Computed effects of side-chain replacements in a nanobody against an MPN domain-containing protein

Target, an MPN domain-containing protein from Spirochaetota (possibly one domain of it): MTLSVCMMMTMYPTVYFNTTGAIMKEKELQKLKKDALIMLLKEKMTASKPNDIVTYVKNNVVFDWNVENLILVILNASSQILSTEIISIGTINKSLVSIPYIFRQIFLCPKSYAFVLLHNHPSGNINPSDEDNQITRKLKESSNLMGIEMVDHIIITELDYYSYNSNAQM
Starting design, a nanobody of 118 residues: QVQLVESGGGLVQAGGSLRLSCAASGSTSGIDYMGWYRQAPGKQRDFLAVISRDGTARYADSVKGRFTISRDNAKNTAYLQMNSLKVEDTAVYYCAAIELGTDILVYWGQGTQVTVSS

Computed backbone of the complex, before any changes:
């Protein structure tokens, strides 16, 4: 249903005249081009496997690999990525992770349905810590209460990743 | 401390409607969300709906279009309007009040029985 940006520019007569009321104003055409581009980007953001999330974050989220970063990835019901946010950086203690903040961000995101929690281990060790297990359990319990699906918790390094869901740890 | 009292449960024919109420009392100023859940015998408690203080509601897929959650902040009361009831909706229905402080605090009601007969 969505016209490509190239197709709109070459085939739609808005470049010419508003003689029959079918021609769009330049402002309306720019909005349509932006909407079409956003739809194409959302299609590319579909995340059906843990590696899809990992690849997306590595390509689209800028963070310092030398410190621990906690990243929230919000999904719609079709597993399309709606947003990403770094919610904790560096010296921030994992026991200080704000579970209420996470759910506030999800509730503020229109069409949100699910989320993935992701963080890096600067050490290069993909194995979960006891603290990682505790936050995962608490977030999963809270997600069930709030009616929001916690899809996964993923630990990444520059070379590898660990998925809680793939390892039957959630 | 928050106390919750559910009401409005009972026996109803399939296809019928019920409206549940959940009145909160005590230290209610901290309640961020109110929610409805249900538990059939031998099953886990299932999420149905949740509503924020500003009125934003979320529903389980199983009840979308049939159930509507609302709240009256002045009365500290949440409501669950249940339409097109099915025998599968038979359960004890629980209200919860949820405070989002440094951690998540949940207060539960005692529950109200809903029985849907064919």
């Amino acid at each position: 249903m969505t016209l490509s940006v190239c197709m709109m520019m070459t085939m739609y007569p808005t470049v010419y005249f508003n003689t029959t009321g079918a021609i769009m104003k330049e402002k309306e055409l720019q909005k349509l081009k932006k909407d079409a581009l956003i739809m194409l980007l959302k299609e590319k953001m579909t995340a059906s496997k843990p590696n899809d999330i990992v690849t997306y974050v590595k390509n689209n989220v800028v963070f310092d690999w030398n410190v621990e970063n906690l990243i929230l990835v919000i999904l719609n019901a079709s597993s399309q990525i709606l947003s990403t946010e770094i919610i904790s950086i560096g010296t921030i203690n994992k026991s200080l992770v704000s579970i209420p903040y996470i759910f506030r961000q999800i509730f503020l995101c229109p069409k949100s349905y699910a989320f993935v929690l992701l963080h890096n281990h600067p050490s290069g060790n993909i194995n979960p810590s006891d603290e990682d297990n505790q936050i995962t359990r608490k977030l999963k319990e809270s997600s069930n209460l709030m009616g929001i699906e916690m899809v996964d918790h993923i630990i990444i390094t520059e070379l590898d990743y660990y998925s809680y869901n793939s390892n039957a740890q959630m | 401390q928050v106390q919750l009292v559910e009401s409005g449960g009972g026996l109803v024919q399939a296809g019928g409607s019920l409206r549940l109420s959940c009145a909160a009392s005590g230290s209610t100023s901290g309640i961020d969300y109110m929610g409805w859940y249900r538990q059939a015998p031998g099953k886990q408690r299932d999420f149905l709906a949740v509503i924020s203080r500003d009125g934003t509601a979320r529903y389980a897929d199983s009840v979308k279009g049939r159930f509507t959650i609302s709240r009256d902040n002045a009365k500290n009361t949440a409501y669950l309007q249940m339409n097109s009831l099915k025998v599968e909706d038979t359960a004890v229905y629980y209200c919860a009040a949820i405070e989002l402080g440094t951690d998540i605090l949940v207060y539960w009601g005692q529950g109200t029985q809903v029985t849907v007969s064919s």

Residues were numbered sequentially along each chain shown. The site on the target combined a greasy surface with polar and charged points. Its helices supplied Ile99, Pro100, Phe103, Arg104, Ile106, Phe107, Leu108, Lys138, Ser142, Asn144, Leu145 and Met146, a strand supplied Tyr113, and loops supplied Ser112, Gly147 and Ile148.

In the starting design, all three binder loops and part of the framework met this surface. Tyr33 in CDR1 lay against target Phe107 and Met146. In CDR2, Val50 touched Phe107, while Arg58 packed against Phe107 and Ile148 and hydrogen-bonded to Ser112 and to its backbone. In CDR3, Ile98, Leu100, Ile104 and Val106 covered greasy target residues, and Asp103 formed a salt bridge with Lys138. Framework residues Tyr37, Phe47, Asp61 and Trp108 completed the interface.

All structures were modelled, and every effect on binding was a computed judgement, taken from how a structure prediction model rated the interface; nothing was measured. Each mutant was compared with the reference, meaning the best design up to that point.

Mutant 1. Two CDR3 replacements were made together in the starting design: leucine 100 to isoleucine and aspartate 103 to arginine. The pair was predicted to bind far worse, and the reference was unchanged. Leu100 had rested on target Pro100, and Asp103 had paired with Lys138. The mutant had no reliable modelled placement, so its new contacts could not be read. Arginine would probably repel the like-charged Lys138, but the two effects were not separated.

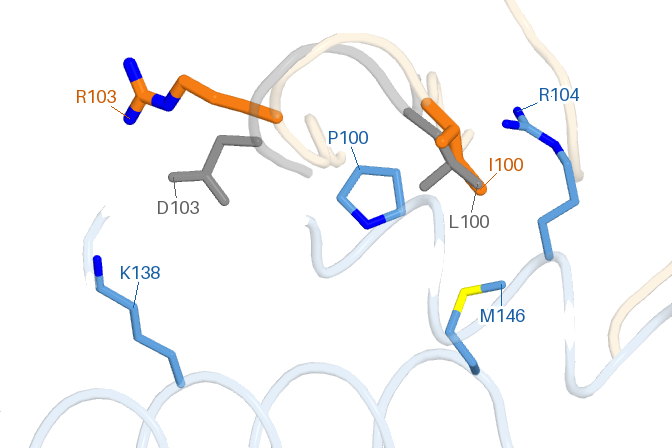
Close-up of leucine 100 to isoleucine and aspartate 103 to arginine, with the old side chains in gray, the new ones in orange and target residues Pro100, Arg104, Lys138 and Met146 in blue. Here and below, any dashes link polar atoms that lie close in one sampled model; the discussion ignores those that don't recur across predictions.

Mutant 2. The replacement was arginine 58 to tyrosine, in CDR2. It was computed to be highly unfavorable, and the reference stayed in place. Arg58 had packed against target Phe107 and Ile148 while its side chain hydrogen-bonded to Ser112 and to that residue's backbone. With tyrosine, the model settled on no trustworthy pose. A likely reason is that tyrosine's single hydroxyl offers fewer hydrogen-bonding options than arginine's larger charged group.

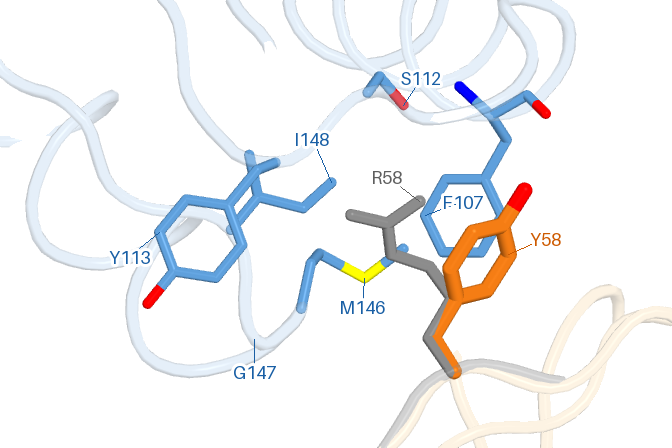
Close-up of arginine 58 to tyrosine, laid onto the reference pose, with target residues Phe107, Ser112, Tyr113, Met146, Gly147 and Ile148.

Mutant 3. Tyrosine 33 to leucine, in CDR1, was combined with isoleucine 104 to asparagine, in CDR3. Predicted binding was far worse, so neither replacement was kept. Tyr33 had covered target Phe107 and Met146, and Ile104 had touched Phe103. The mutant's placement was too uncertain to show what replaced those contacts. Polar asparagine may suit the greasy Phe103 poorly, although the loss could equally have come from position 33.

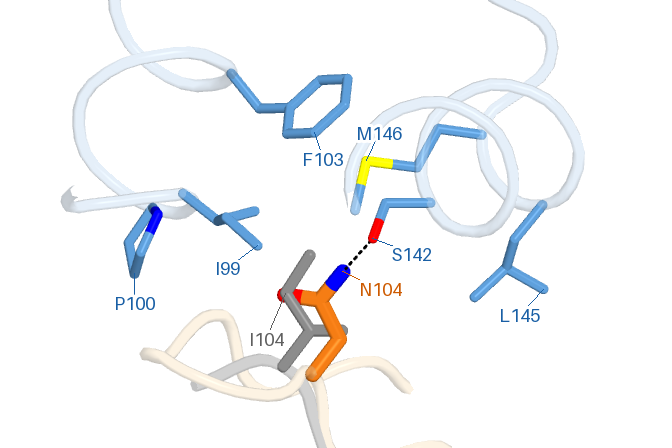
Close-up of isoleucine 104 to asparagine, with target residues Ile99, Pro100, Phe103, Ser142, Leu145 and Met146.

Mutant 4. Leucine 100 to glutamine was tested alone in CDR3. The replacement was predicted to weaken binding greatly, and the reference did not change. Leu100 had sat against target Pro100, a greasy contact. Glutamine is similar in length but polar, which probably made it a poor substitute there. The model gave no dependable pose from which to check this.

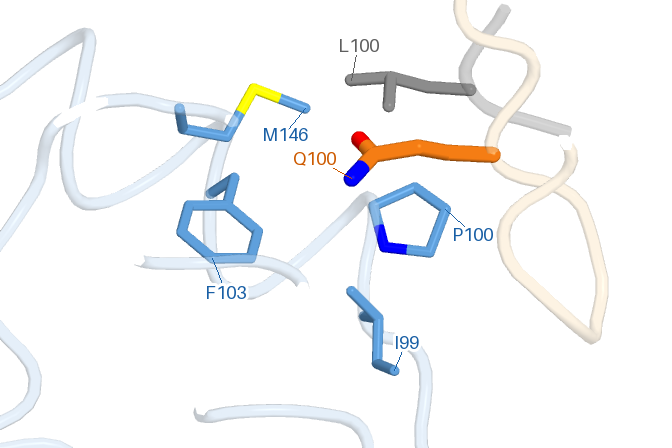
Close-up of leucine 100 to glutamine, with target residues Ile99, Pro100, Phe103 and Met146.

Mutant 5. Two more CDR3 replacements were paired: glutamate 99 to glutamine and threonine 102 to proline. Together they were computed to be favorable, and the mutant became the new reference. Glu99 had made no lasting contact with the target, and neither did Gln99. Thr102 had only grazed target Pro100, and Pro102 lost even that. The contacts therefore did not explain the gain, nor did they show which replacement mattered.

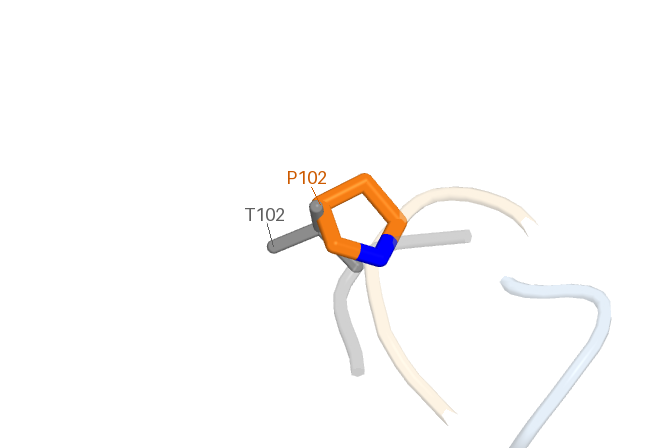
Close-up of threonine 102 to proline, with no target residue near enough to be drawn.

Mutant 6. Tyrosine 33 to tryptophan, in CDR1, was joined with valine 106 to glutamate, in CDR3. This mutant was predicted to bind far worse and was not carried forward. Tyr33 had lain on target Phe107 and Met146, and Val106 on Leu145. No firm placement emerged for either new side chain. Putting a charged glutamate beside greasy Leu145 was plausibly costly, but the larger tryptophan could not be ruled out as a cause.

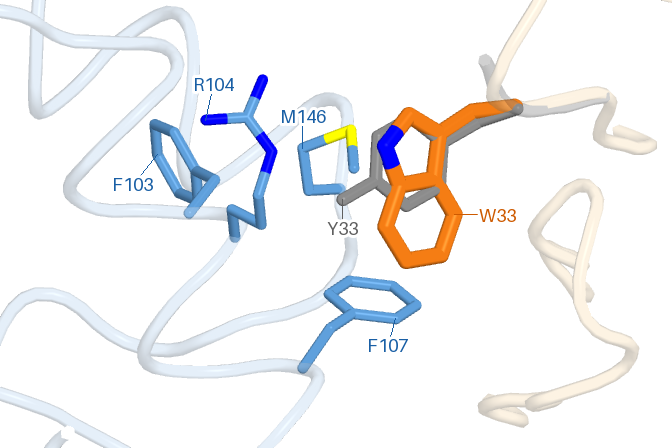
Close-up of tyrosine 33 to tryptophan, laid onto the reference pose, with target residues Phe103, Arg104, Phe107 and Met146.

Mutant 7. The replacement was threonine 56 to leucine, in CDR2. It was predicted to improve binding, and leucine 56 entered the reference. Thr56 had touched target Phe107; Leu56 kept that contact and added Leu108. Nearby, the binder's unchanged Asp54 gained a salt bridge with target Arg104. The larger, greasier side chain probably suited this patch better, though the new salt bridge may also have contributed.

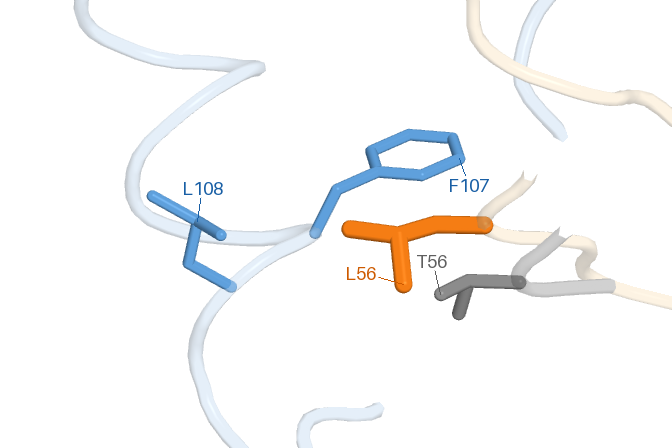
Close-up of threonine 56 to leucine, with target residues Phe107 and Leu108.

Mutant 8. Isoleucine 104 to threonine was made in CDR3. The model rated it favorable for binding, and the mutant became the reference. By this stage Ile104 packed against target Ile99. Thr104 gave up that greasy contact and formed a hydrogen bond to Ser142 instead. A small side chain with a hydroxyl seemed to fit this partly polar spot better.

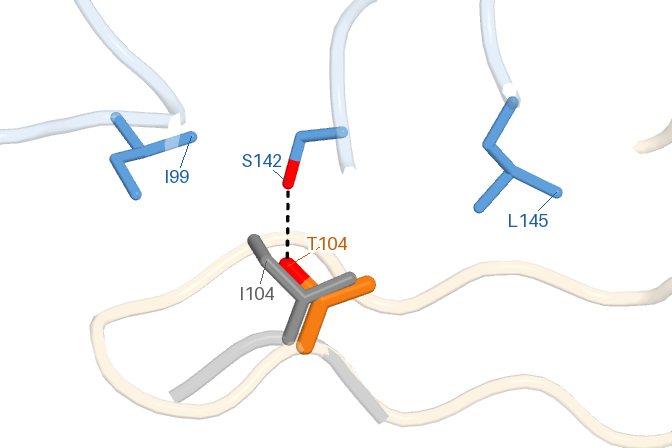
Close-up of isoleucine 104 to threonine, with target residues Ile99, Ser142 and Leu145.

Mutant 9. Tyrosine 33 to leucine was tested by itself. Binding was predicted to be far worse, and tyrosine was retained. Leu33 still packed against target Phe107 and Met146, just as Tyr33 had, so the direct contacts did not reveal the problem. The losses appeared elsewhere: binder Tyr37 and Trp108 no longer packed on Leu145. Leucine's lack of an aromatic ring may have disturbed how the binder settled.

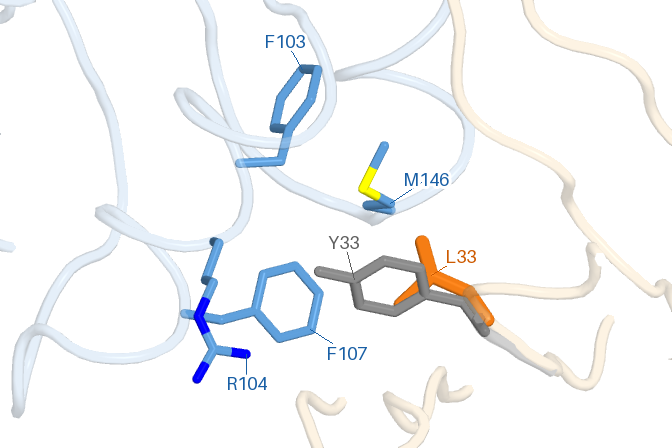
Close-up of tyrosine 33 to leucine, with target residues Phe103, Arg104, Phe107 and Met146.

Mutant 10. Two CDR2 replacements were combined: aspartate 54 to glycine and leucine 56 to asparagine. The pair was computed to be strongly unfavorable, leaving the reference as it was. Asp54 had formed the salt bridge with target Arg104, and Leu56 had covered Phe107 and Leu108. Glycine has no side chain to offer Arg104, and asparagine is less greasy than leucine, so either could have hurt. The modelled pose was too unsure to separate them.

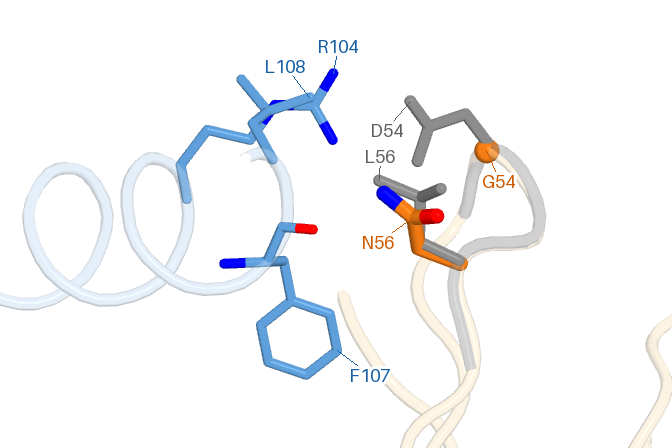
Close-up of leucine 56 to asparagine and aspartate 54 to glycine, laid onto the reference pose, with target residues Arg104, Phe107 and Leu108.

Mutant 11. The single replacement was tyrosine 33 to arginine. It was predicted to bind far worse than the reference, which kept its tyrosine. Tyr33 had packed against target Phe107 and Met146, with Arg104 also nearby. A positive charge was probably unwelcome beside this greasy surface and a like-charged arginine. No credible placement was available to show where Arg33 would go.

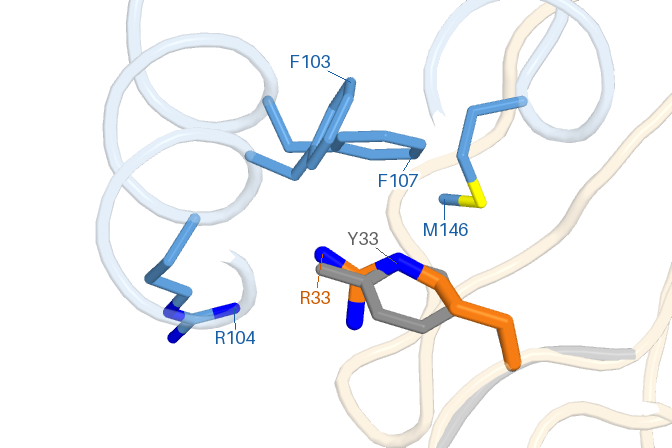
Close-up of tyrosine 33 to arginine, laid onto the reference pose, with target residues Phe103, Arg104, Phe107 and Met146.

Mutant 12. Threonine 104 was replaced with glutamine, a longer polar residue. This was predicted to be much worse for binding, and threonine stayed. Gln104 kept the hydrogen bond to target Ser142 and added packing against Ser142 and Leu145. Yet binder Tyr37 and Ile98 lost their packing on Leu145, and Asp103 lost its salt bridge with Lys138. The extra bulk probably displaced these neighbors, costing more than it gained.

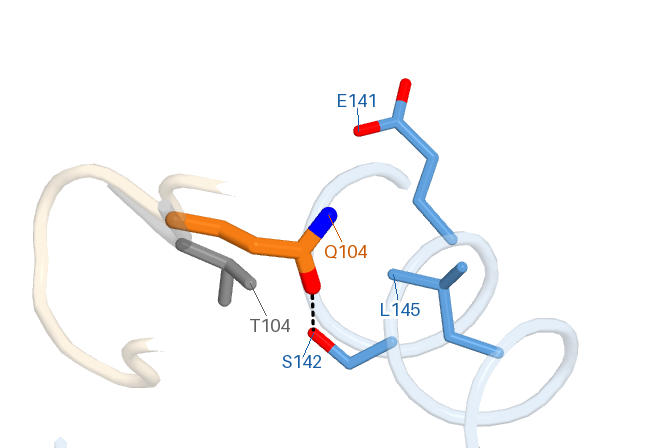
Close-up of threonine 104 to glutamine, with target residues Glu141, Ser142 and Leu145.

Mutant 13. Tyrosine 33 to tryptophan was paired with aspartate 54 to leucine. Predicted binding fell far below that of the reference, and both replacements were dropped. The binder shifted to a different pose, in which neither Trp33 nor Leu54 held a lasting target contact. The packing of Tyr33 on Phe107 and Met146 was lost, as was the salt bridge from Asp54 to Arg104. Leucine cannot supply the missing charge, but the share of each replacement remained unknown.

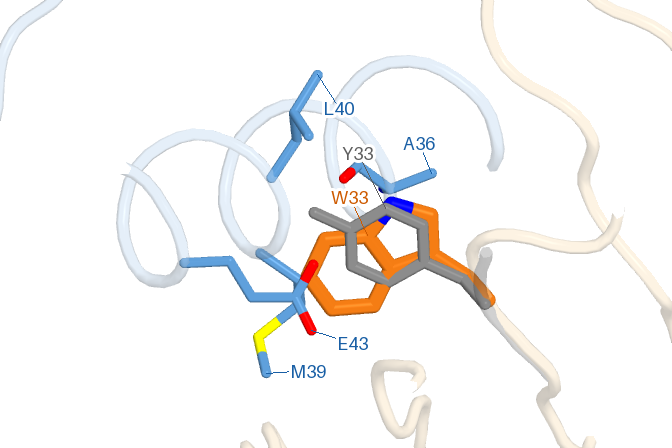
Close-up of tyrosine 33 to tryptophan, with the reference binder laid onto the mutant's pose and target residues Ala36, Met39, Leu40 and Glu43.

Mutant 14. Aspartate 54 to tyrosine was made alone in CDR2. The computed effect was strongly unfavorable, so aspartate remained in the reference. Asp54 had formed a salt bridge with target Arg104. Tyrosine is normally uncharged and cannot replace that attraction, which is the simplest explanation. The mutant's own contacts could not be judged with confidence.

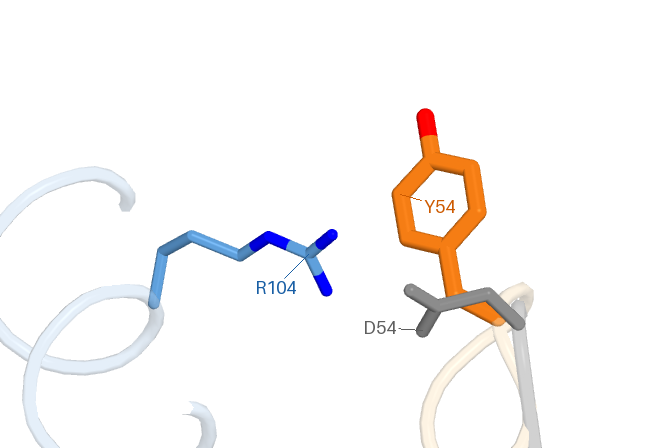
Close-up of aspartate 54 to tyrosine, laid onto the reference pose, with target residue Arg104.

Mutant 15. Tyrosine 33 to glycine, in CDR1, accompanied isoleucine 98 to serine, in CDR3. The double mutant was predicted to bind far worse, and the reference stood. Tyr33 had covered target Phe107 and Met146, while Ile98 had packed against Leu145 and Met146. Both replacements removed greasy bulk from neighboring parts of the surface, a probable cause of the loss. Their separate costs could not be assigned, and the modelled placement was unreliable.

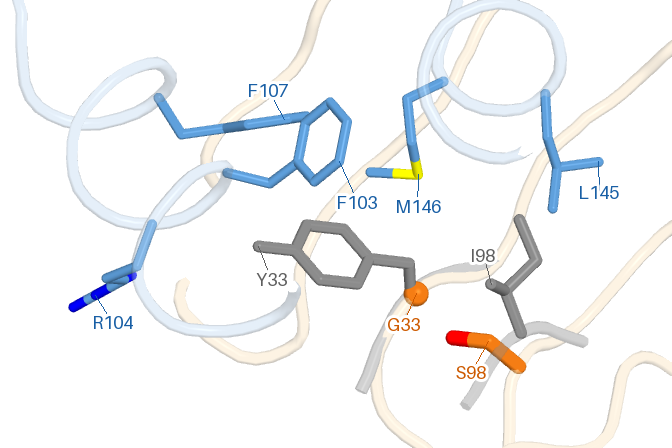
Close-up of tyrosine 33 to glycine and isoleucine 98 to serine, laid onto the reference pose, with target residues Phe103, Arg104, Phe107, Leu145 and Met146.

Mutant 16. Arginine 58 to lysine preserved the positive charge in CDR2. Even so, it was predicted to bind far worse, and arginine was kept. Arg58 had combined packing on target Phe107 and Ile148 with hydrogen bonds to Ser112 and its backbone. Lysine's single amine probably could not reproduce that combination, suggesting that charge alone was not enough. No well-supported pose was obtained.

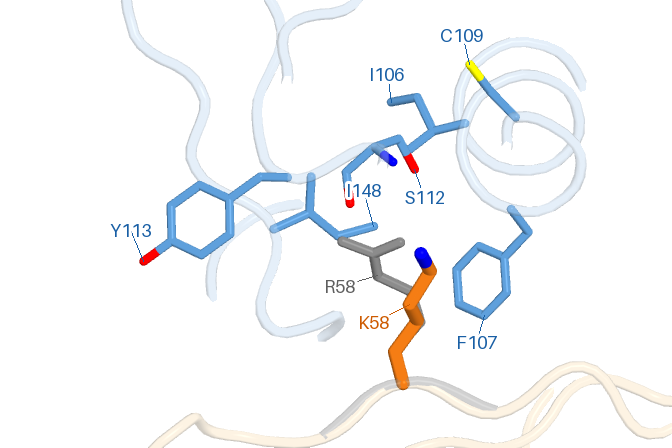
Close-up of arginine 58 to lysine, laid onto the reference pose, with target residues Ile106, Phe107, Cys109, Ser112, Tyr113 and Ile148.

Mutant 17. The replacement was aspartate 103 to glycine, in CDR3. It was computed to be highly unfavorable and was not adopted. Gly103 made no lasting target contact, so the salt bridge with Lys138 disappeared. The binder also shifted, and its Tyr37 and Ile98 lost their packing on Leu145. Losing the negative charge opposite Lys138 probably helped to loosen this side of the interface.

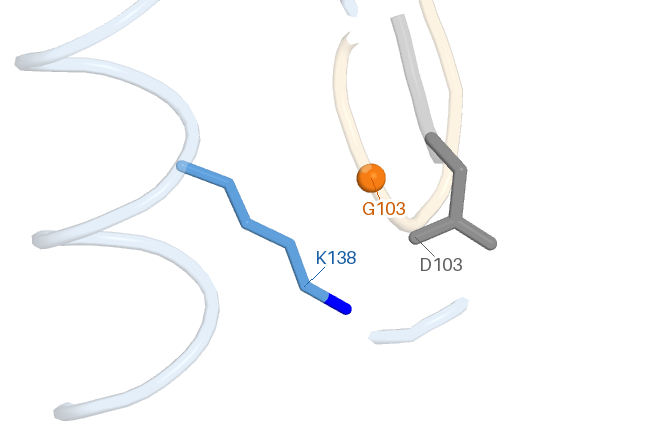
Close-up of aspartate 103 to glycine, with target residue Lys138.

The best design overall was the reference established by mutant 8. It carried leucine 56, glutamine 99, proline 102 and threonine 104, and was predicted to bind far better than the starting design, with a confidently modelled interface.

Best design: QVQLVESGGGLVQAGGSLRLSCAASGSTSGIDYMGWYRQAPGKQRDFLAVISRDGLARYADSVKGRFTISRDNAKNTAYLQMNSLKVEDTAVYYCAAIQLGPDTLVYWGQGTQVTVSS

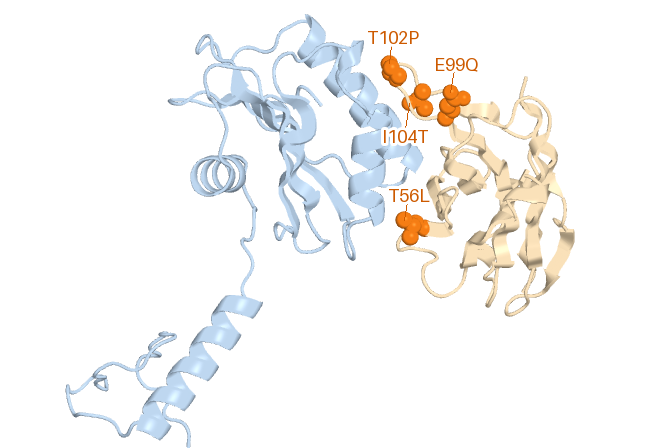
The whole modelled complex, with the target in pale blue, the binder in pale orange and the side chains that differ from the starting design as orange spheres.

What this target wants from a binder

The predictions favored a greasy core bordered by well-placed charges. Tyrosine at binder position 33 suited target Phe107 and Met146. Leucine and arginine each failed there alone, whereas tryptophan and glycine were tested only in pairs. Leucine at 56 was favored over threonine beside Phe107 and Leu108. Leucine at 100 was favored over glutamine against Pro100; isoleucine there was never tested alone. Ile98 and Val106 also covered the greasy Leu145 region, but their replacements always came with others, so their individual importance stayed uncertain.

At the polar points, Arg58 appeared to need both its packing and its hydrogen bonds, since neither tyrosine nor lysine sufficed. Negative charge was favored at 54, facing Arg104, and at 103, facing Lys138. Position 104 favored a small hydroxyl-bearing threonine near Ser142: isoleucine was predicted to be worse, and glutamine disturbed its neighbors. The benefit at 99 and 102 came from a pair and remained unexplained by contacts.

The predictions therefore advise against removing the charges at 54 and 103, placing polar groups against the greasy patch, or adding bulk at 104. They also show that keeping a local contact is not enough if the rest of the binder loses its hold on Leu145.